Interviewer: The target is the THUMP domain of a probable tRNA sulfurtransferase from Acholeplasma laidlawii, and the design is a 94-residue minibinder.

Target sequence: DEVIKQLGYVSGIHSFSYIYKTTKDIESIAQLAKEVIQKEVKLPTTFKIETKRTDKNYPLKSLEISQKVASLVLPSFDGLKVEVRNPETVLDIELRSEGTYIYVGK

Starting design: SEAARILRYRQLMAGLLYTVAQYKEYKDDRESVQNLAEIYAKTIEELAKVRGGSKAARENYERGMRLFGPYFNDDLKRDFAEAERKIKEYAGQQ

Here is the predicted structure of the unmutated complex.
Amino acid sequence: DEVIKQLGYVSGIHSFSYIYKTTKDIESIAQLAKEVIQKEVKLPTTFKIETKRTDKNYPLKSLEISQKVASLVLPSFDGLKVEVRNPETVLDIELRSEGTYIYVGK
Amino acid sequence: SEAARILRYRQLMAGLLYTVAQYKEYKDDRESVQNLAEIYAKTIEELAKVRGGSKAARENYERGMRLFGPYFNDDLKRDFAEAERKIKEYAGQQ
Repeated sequence: DEVIKQLGYVSGIHSFSYIYKTTKDIESIAQLAKEVIQKEVKLPTTFKIETKRTDKNYPLKSLEISQKVASLVLPSFDGLKVEVRNPETVLDIELRSEGTYIYVGK
Repeated sequence: SEAARILRYRQLMAGLLYTVAQYKEYKDDRESVQNLAEIYAKTIEELAKVRGGSKAARENYERGMRLFGPYFNDDLKRDFAEAERKIKEYAGQQ
């Protein structure tokens, strides 16, 4: 329930990308996504949200999660341009039973 | 408040734009894109009526014209023309 989410990285991968964790609540996911974009993404950029959902009991499908998070994120950044086919930046969201992981893919 | 209403409309339109990008890439469903364009134009009209909403309405109108223009039929041409008229009308009142 914290506004500022933890920072972390995947142990055992020496080419580290920071992985951020939050709850499965869409508002919390969108808030963390904004913070991640602010910290790690140079604007302007084309981008897409790539969502994988391993918690199959979650009520939204992966594309729906992407749509809802985009709706909440895009108004905050004039420099984001949606490009699903060939984006410069991919914001990865992985929704699991224990929580949601967000990172910028390279 | 008016700011909250403006934000909610901007969020709705951002979601529609993203959904259209997915439909264009994954489903190639022209009719679905046209239905989303109609909703988008009507949302611009509502946003333009909100005090302080004219700038956001204009910005999203221009985005929508670029995104949806290739999908216009006569109805959508009228819908977007009406949206632009409303932007101009309410901008003069604010």

How does the design sit?

Designer: Its first helix lies against a target helix and the neighbouring strands. In the middle, binder Y18 nestles among target S66, Q67, A70 and V82 and hydrogen-bonds to the backbone of target I49. At one end, binder R10, Q11 and A14 cover the target's S71 to P75 stretch. Binder T19 and Q22 meet target Q67, and further along, binder E25 forms a salt bridge with target R85 while binder Y26 hydrogen-bonds to target K48.

These structures and all the outcomes come from computer prediction, with nothing measured in a lab. Each variant is compared with the baseline, the best design so far.

Interviewer: What does T19L+V20I do to the binder?

Designer: Both sit in helix 1, where T19 rests against target Q67 and V20 has no lasting target contact. The result is a large predicted loss, with no reliable pose to inspect. Added bulk may disturb how the helix sits, but neither edit can be blamed alone.

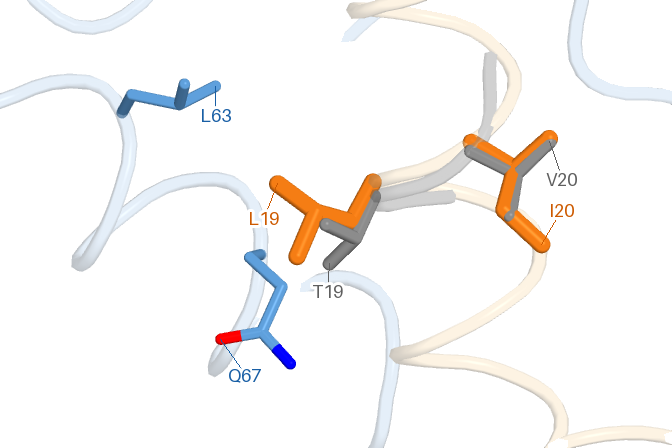
T19L+V20I near target L63 and Q67, with old side chains in gray, new ones in orange and target residues in blue. Only one of the repeated predictions is pictured each time, with dashes for its possible hydrogen bonds; the text goes by what most predictions agree on, which may be fewer bonds.

Interviewer: And G15S+D79R?

Designer: G15 in helix 1 grazes target Q67 and S71, while D79 in helix 4 is off the interface. This variant ranks far worse. Its placement is too uncertain for contacts to explain why.

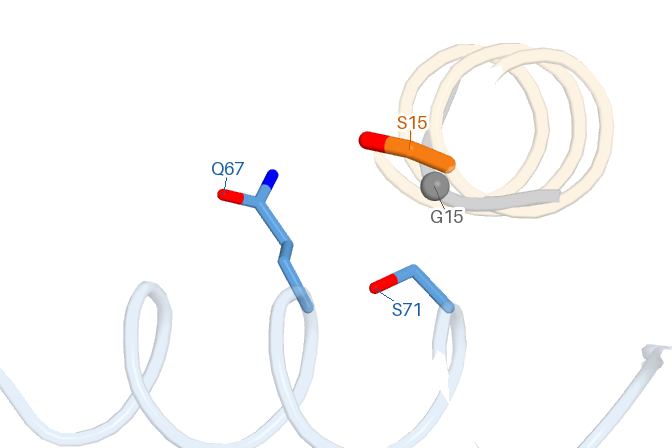
G15S beside target Q67 and S71.

Interviewer: What about E25W+Y26L, at the end of helix 1?

Designer: Both old residues touch target V84, besides their polar links to target R85 and K48. Predicted affinity decreases. Binder W25 still lies against target V84 and R85 but cannot form a salt bridge, and binder L26 meets target L63 with no bond to K48. Nonpolar contact probably fails to repay the lost polar links.

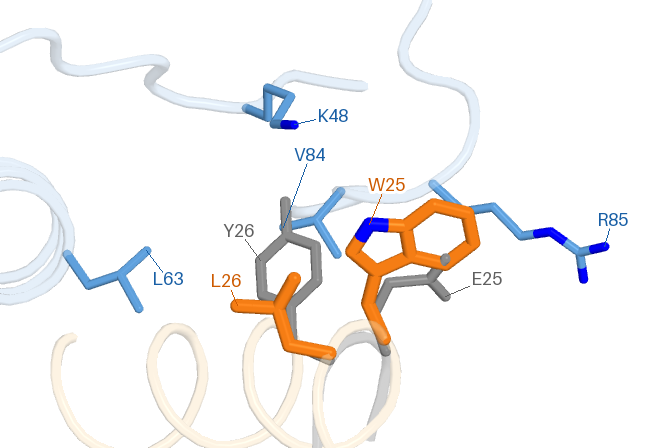
E25W+Y26L with target K48, L63, V84 and R85.

Interviewer: How does Y40F+Y61F fare?

Designer: These tyrosines, in helices 2 and 3, make no consistent contact with the target. The pair brings a predicted gain and becomes the baseline. The phenylalanines stay off the target too, so contacts don't explain it. Removing the hydroxyls might suit the binder's own packing.

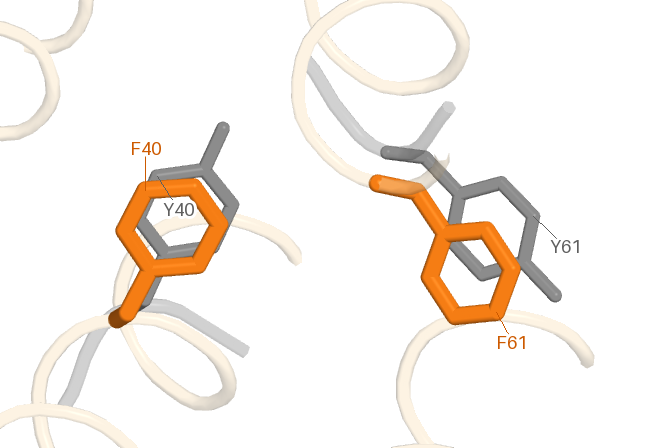
Y40F+Y61F, with no target residue near enough to draw.

Interviewer: What happens with G15Q+E25Y+Y26W?

Designer: In this baseline, G15 skims target Q67 and S71, E25 leans on target V84 and R85, and Y26 bonds to target K48 while touching L63 and V84. The variant ranks worse. Binder Q15 and Y25 press against their predecessors' partners, but W26 only brushes target L63. Binder R10 also loses its hydrogen bond to target P75, and A14 its contact there, suggesting that the larger side chains shift the helix.

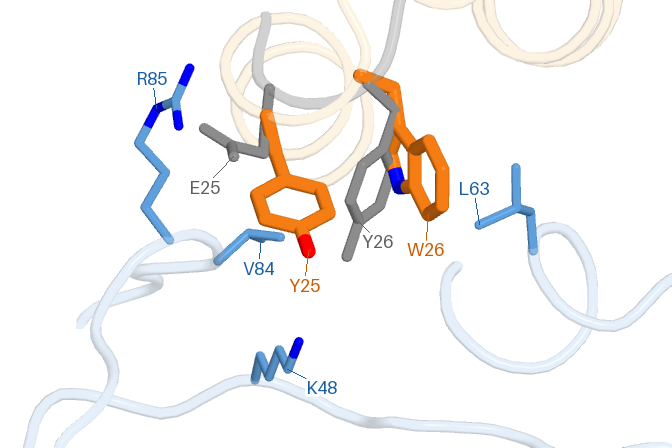
E25Y+Y26W with target K48, L63, V84 and R85.

Interviewer: And S54A+K77R?

Designer: S54 in helix 3 and K77 in helix 4 lie outside the interface. The ranking is essentially unchanged, so neither edit is kept. The new residues don't engage the target either.

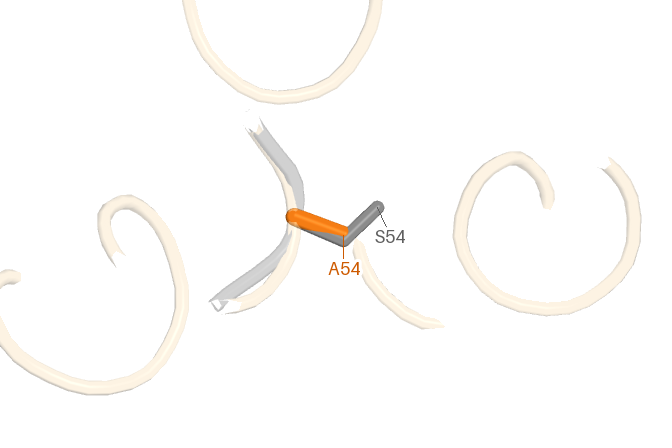
S54A, with no target residue within drawing range.

Interviewer: What does G15K+E25Y give?

Designer: Again, G15 lightly touches target Q67 and S71, and E25 lies against target V84 and R85. It gives a predicted loss. Binder K15 makes fuller contact but comes close to target K68, where like charges may repel. Binder Y25 keeps the packing without the negative charge that suits target R85. Either could contribute.

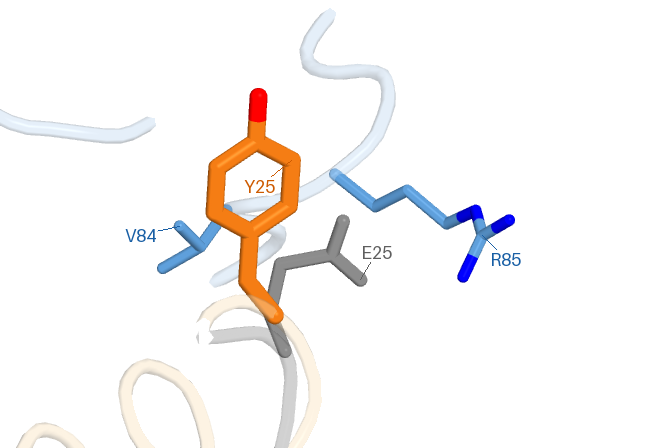
E25Y against target V84 and R85.

Interviewer: How about A21S+E25D?

Designer: A21 in helix 1 just reaches target V82 and V84, a turn from E25 on target V84 and R85. Predicted affinity decreases sharply, and no dependable pose emerges. Aspartate keeps the charge with less reach, and serine puts a hydroxyl near two valines, but both explanations are guesses.

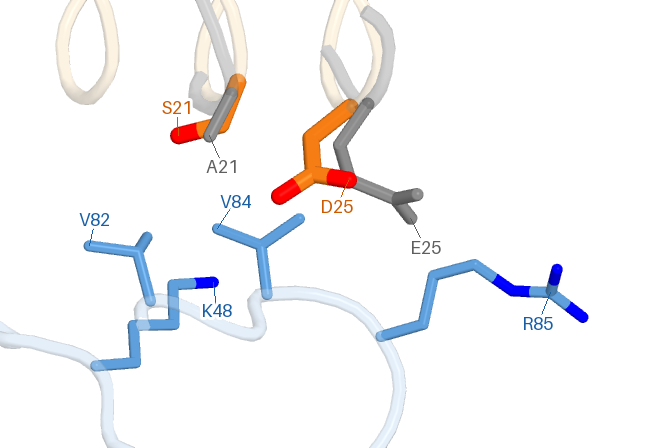
A21S+E25D with target K48, V82, V84 and R85.

Interviewer: What comes of G15S+Q22L?

Designer: G15 has its faint contact with target Q67 and S71. Q22 touches target L63 and Q67, hydrogen-bonding to the former's backbone and to the latter. The variant ranks about level, and the baseline stays. Binder L22 keeps only the packing against target L63, while binder S15 and T19 now bond to target Q67, perhaps compensating. So serine can fit at 15, at least in this setting.

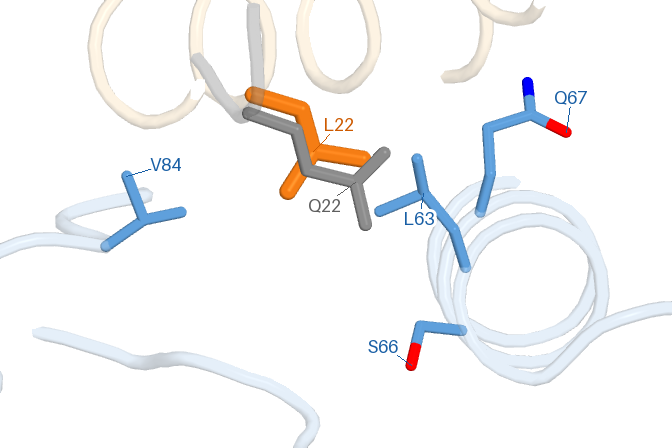
Q22L among target L63, S66, Q67 and V84.

Interviewer: And R10K+T19L?

Designer: R10 rests on target P75 and bonds to its backbone, and T19 touches target Q67. This is a large predicted gain, and both edits enter the baseline. Binder K10 and L19 keep those partners, though the bond to P75 goes. Elsewhere, the backbone of binder G15 bonds to target Q67, binder E25 forms a salt bridge with target K48, and binder L36 meets target L63, while binder Q22 lets go of Q67.

The interface seems to settle differently, though neither edit is isolated. Since leucine fits at 19 here, the earlier loss may reflect V20I or the different background.

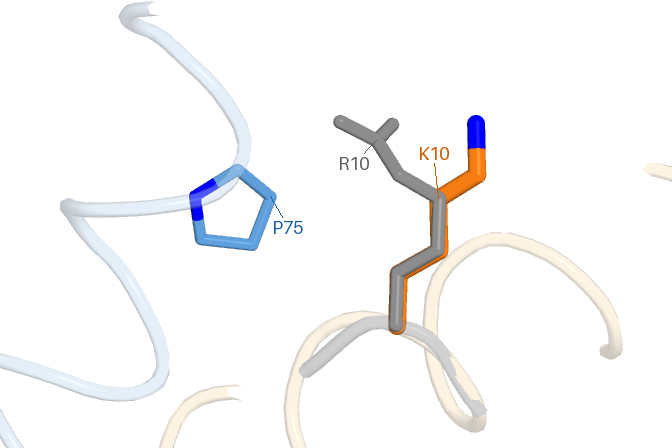
R10K next to target P75.

Interviewer: What about K10M+Q22P?

Designer: K10 lies on target P75, and Q22 bonds to the backbone of target L63. The variant ranks far worse. Binder M10 hardly reaches P75, binder P22 trades the bond for contact with target V84, and the salt bridge to target K48 disappears. Proline lacks the backbone amide hydrogen a helix uses, so distortion of helix 1 is a plausible cause.

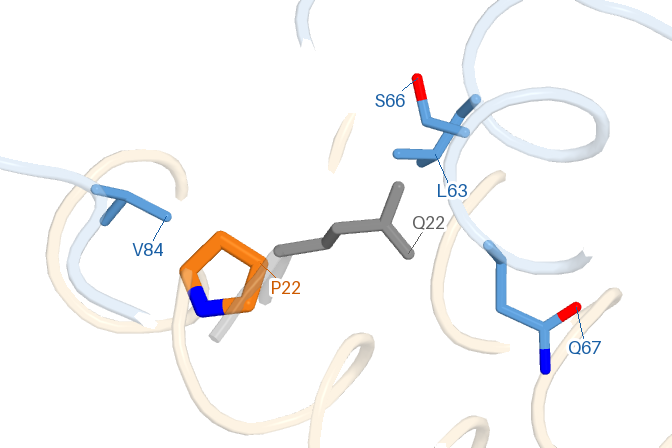
Q22P with target L63, S66, Q67 and V84.

Interviewer: How does Y18Q+L19Y turn out?

Designer: Y18 fills the site between target S66, Q67, A70 and V82, bonded to the I49 backbone, and L19 touches target Q67. There is a large predicted loss, without a trustworthy pose. Glutamine probably cannot replace the ring's broad surface, although tyrosine at 19 may also crowd the interface.

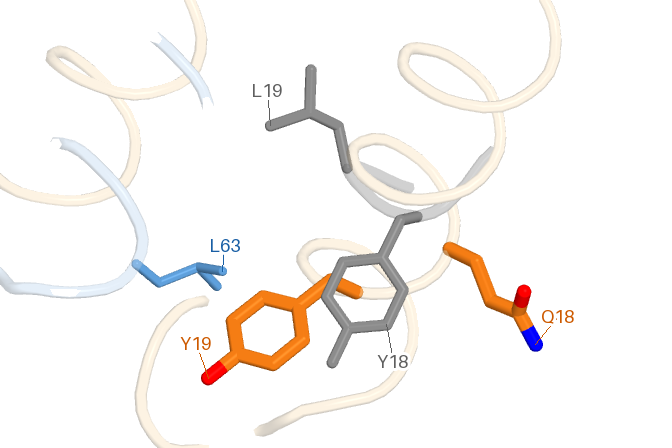
Y18Q+L19Y near target L63, with the old binder laid onto the new pose.

Interviewer: And L17Y+A48L+P70R?

Designer: L17 in helix 1 touches target V82, while binder A48 and P70, in helices 2 and 3, are off the interface. Predicted affinity holds about steady, so the edits are left behind. Binder Y17 adds contact with target L74 and a bond to the V82 backbone, but binder K10 leaves target P75. The other two edited positions stay clear. New contacts need not add up to a gain.

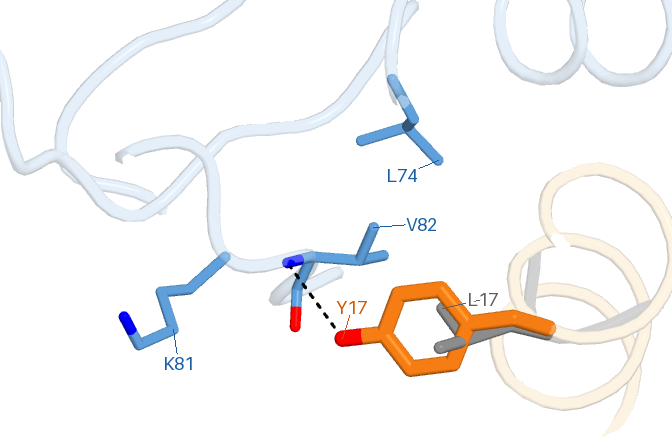
L17Y beside target L74, K81 and V82.

Interviewer: What does Y18F+A21K do?

Designer: Y18 has its central packing and its bond to target I49, and A21 grazes target V82 and V84. Predicted affinity decreases. Binder F18 keeps the ring contacts but loses the bond, while binder K21 meets target V82 and forms a salt bridge with target E83. That points to the tyrosine hydroxyl as valuable, though the lysine could carry its own cost.

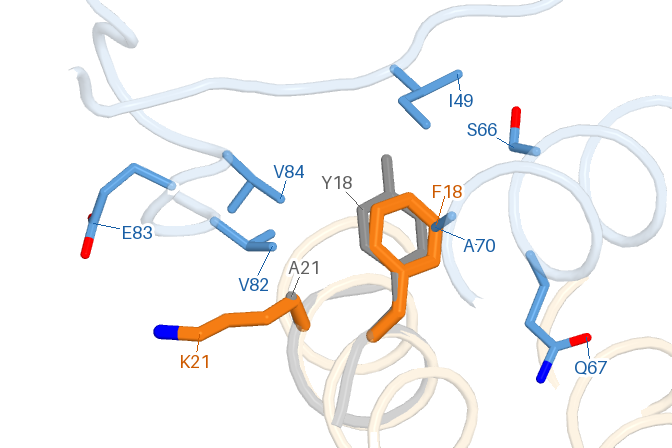
Y18F+A21K with target I49, S66, Q67, A70, V82, E83 and V84.

Interviewer: How about L17A+L19A+F80W?

Designer: L17 contacts target V82, L19 contacts target Q67, and F80 in helix 4 has no regular target partner. The variant ranks better and becomes the baseline. Binder A17 comes away from the target, A19 only skims Q67, and W80 remains outside the interface, so contacts don't account for the gain. Alanine favors helices and tryptophan might improve the binder's packing, but the edits can't be separated.

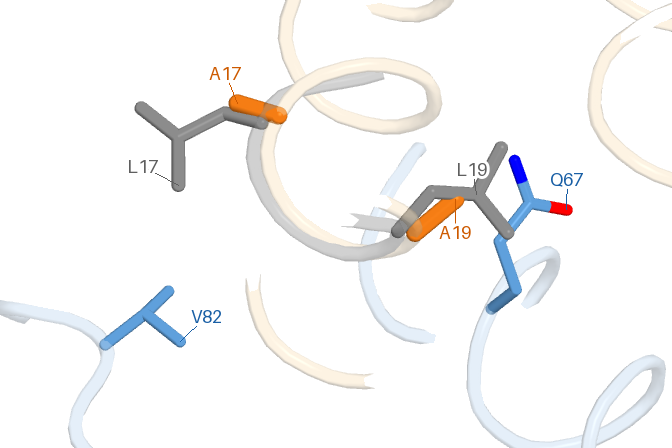
L17A+L19A with target Q67 and V82.

Interviewer: What happens with K10R+F61Y, which restores two starting residues?

Designer: K10 sits on target P75, and binder F61 is off the interface. The ranking hardly moves, and the baseline stands. Binder R10 also rests on P75, and Y61 gains no contact. This hints that T19L and Y40F mattered more in their pairs, unless the two reversals offset each other.

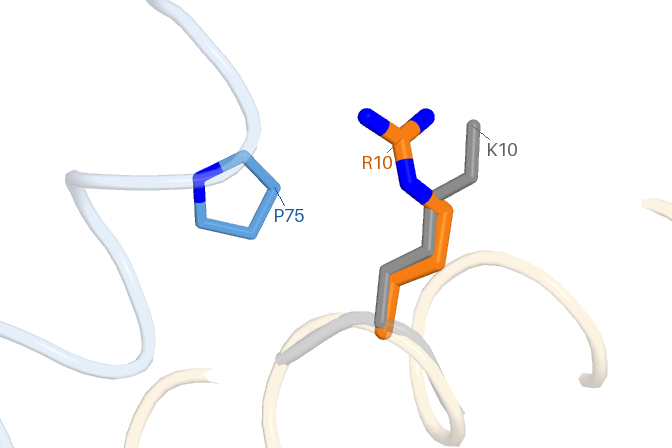
K10R against target P75.

Interviewer: And N35I+K42Y, in helix 2?

Designer: N35 brushes target K61 and L63, and K42 forms a salt bridge with target E64. There is no clear predicted change, so neither is carried forward. Binder I35 lies against target K61 and E64, while Y42 gives up the bridge and just reaches target K68. Binder T43 loses its bond to target Q67. Added packing may balance the lost polar links.

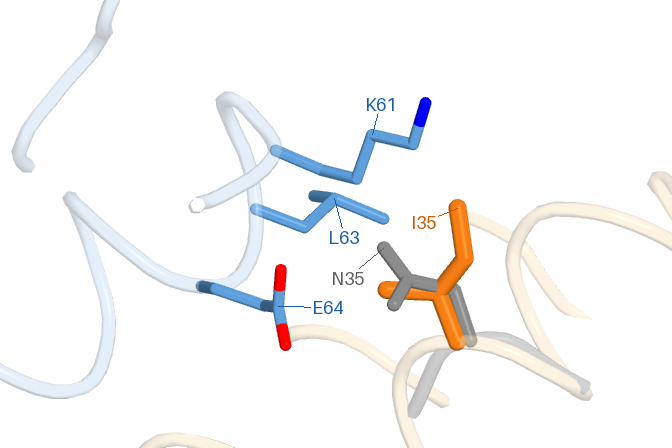
N35I with target K61, L63 and E64.

Interviewer: What about S32A+S54A+R63I?

Designer: S32 in helix 2 grazes target L63, while binder S54 and R63 in helix 3 have no settled target contact. It ranks about the same, leaving the baseline in place. The new residues' contacts are just as sparse, which fits a neutral result.

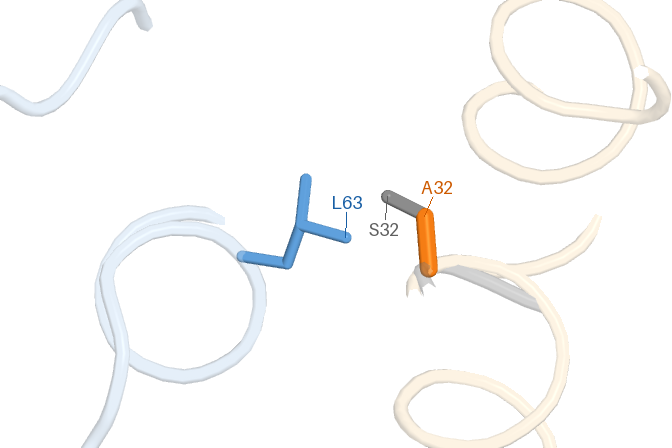
S32A near target L63.

Interviewer: How does Q22Y+L36Y+I39M fare?

Designer: Q22 bonds to the backbone of target L63. From helix 2, L36 touches that same leucine, and I39 spans target L63, E64 and Q67. Predicted affinity decreases steeply. Binder Y22 loses the bond and meets target V84, Y36 extends to target Q67, and M39 loses contact with it. The salt bridges to target K48 and E64 both vanish. The larger side chains probably overcrowd the area around target L63.

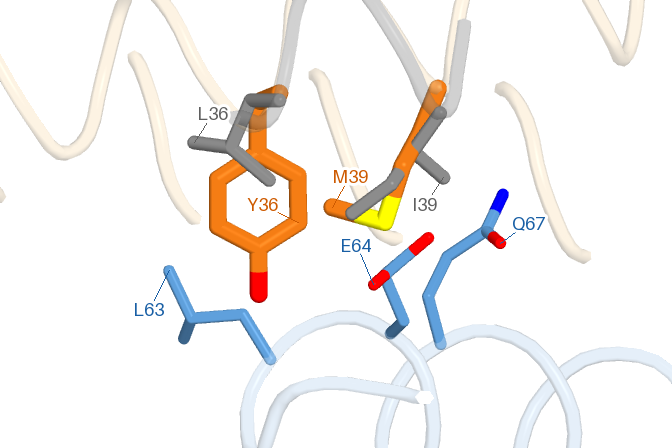
L36Y+I39M with target L63, E64 and Q67.

Interviewer: Which design ranks best overall?

Designer: The one carrying R10K+L17A+T19A+Y40F+Y61F+F80W relative to the start. It ranks far better than the starting design, and its interface is predicted with confidence.

Final design: SEAARILRYKQLMAGLAYAVAQYKEYKDDRESVQNLAEIFAKTIEELAKVRGGSKAARENFERGMRLFGPYFNDDLKRDWAEAERKIKEYAGQQ

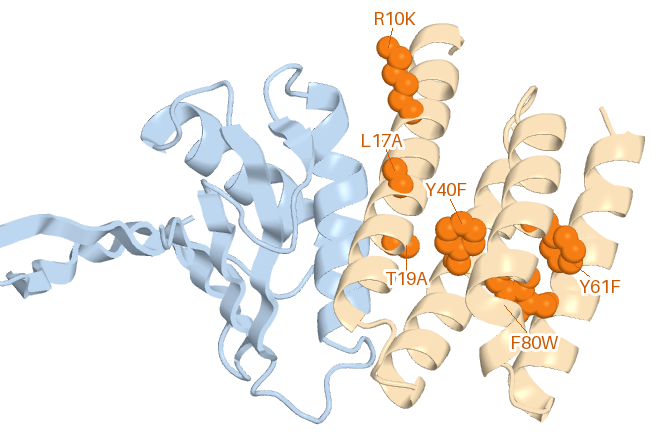
The whole final complex, with the target in pale blue, the binder in pale orange and side chains that differ from the start as orange spheres.

Interviewer: So what does this target want from a binder?

Designer: The predictions favor a helix centred on tyrosine at binder position 18, with its ring between the target helix and V82 and its hydroxyl on the target's I49 backbone. At one end, lysine or arginine at 10, with Q11 and A14, covers target S71 to P75. Small binder residues, G15 and A19, sit by target Q67, though leucine also fits at 19. Further along, binder Q22 bonds to the backbone of target L63, and glutamate at 25 pairs with target K48. Every variant replacing that glutamate ranks worse, although each carries other edits.

Binder Y26, L36 and I39 give target L63 a hydrophobic surround, while binder K42 and T43 add polar links to target E64 and Q67 that appear more negotiable. Residues off the interface deserve attention too, since F40, F61 and W80 all arrive with predicted gains.

Judging from combined edits, the predictions disfavor proline within helix 1, long side chains at 15, removing the ring or hydroxyl at 18, shortening or neutralizing E25, and crowding target L63 with more aromatic rings.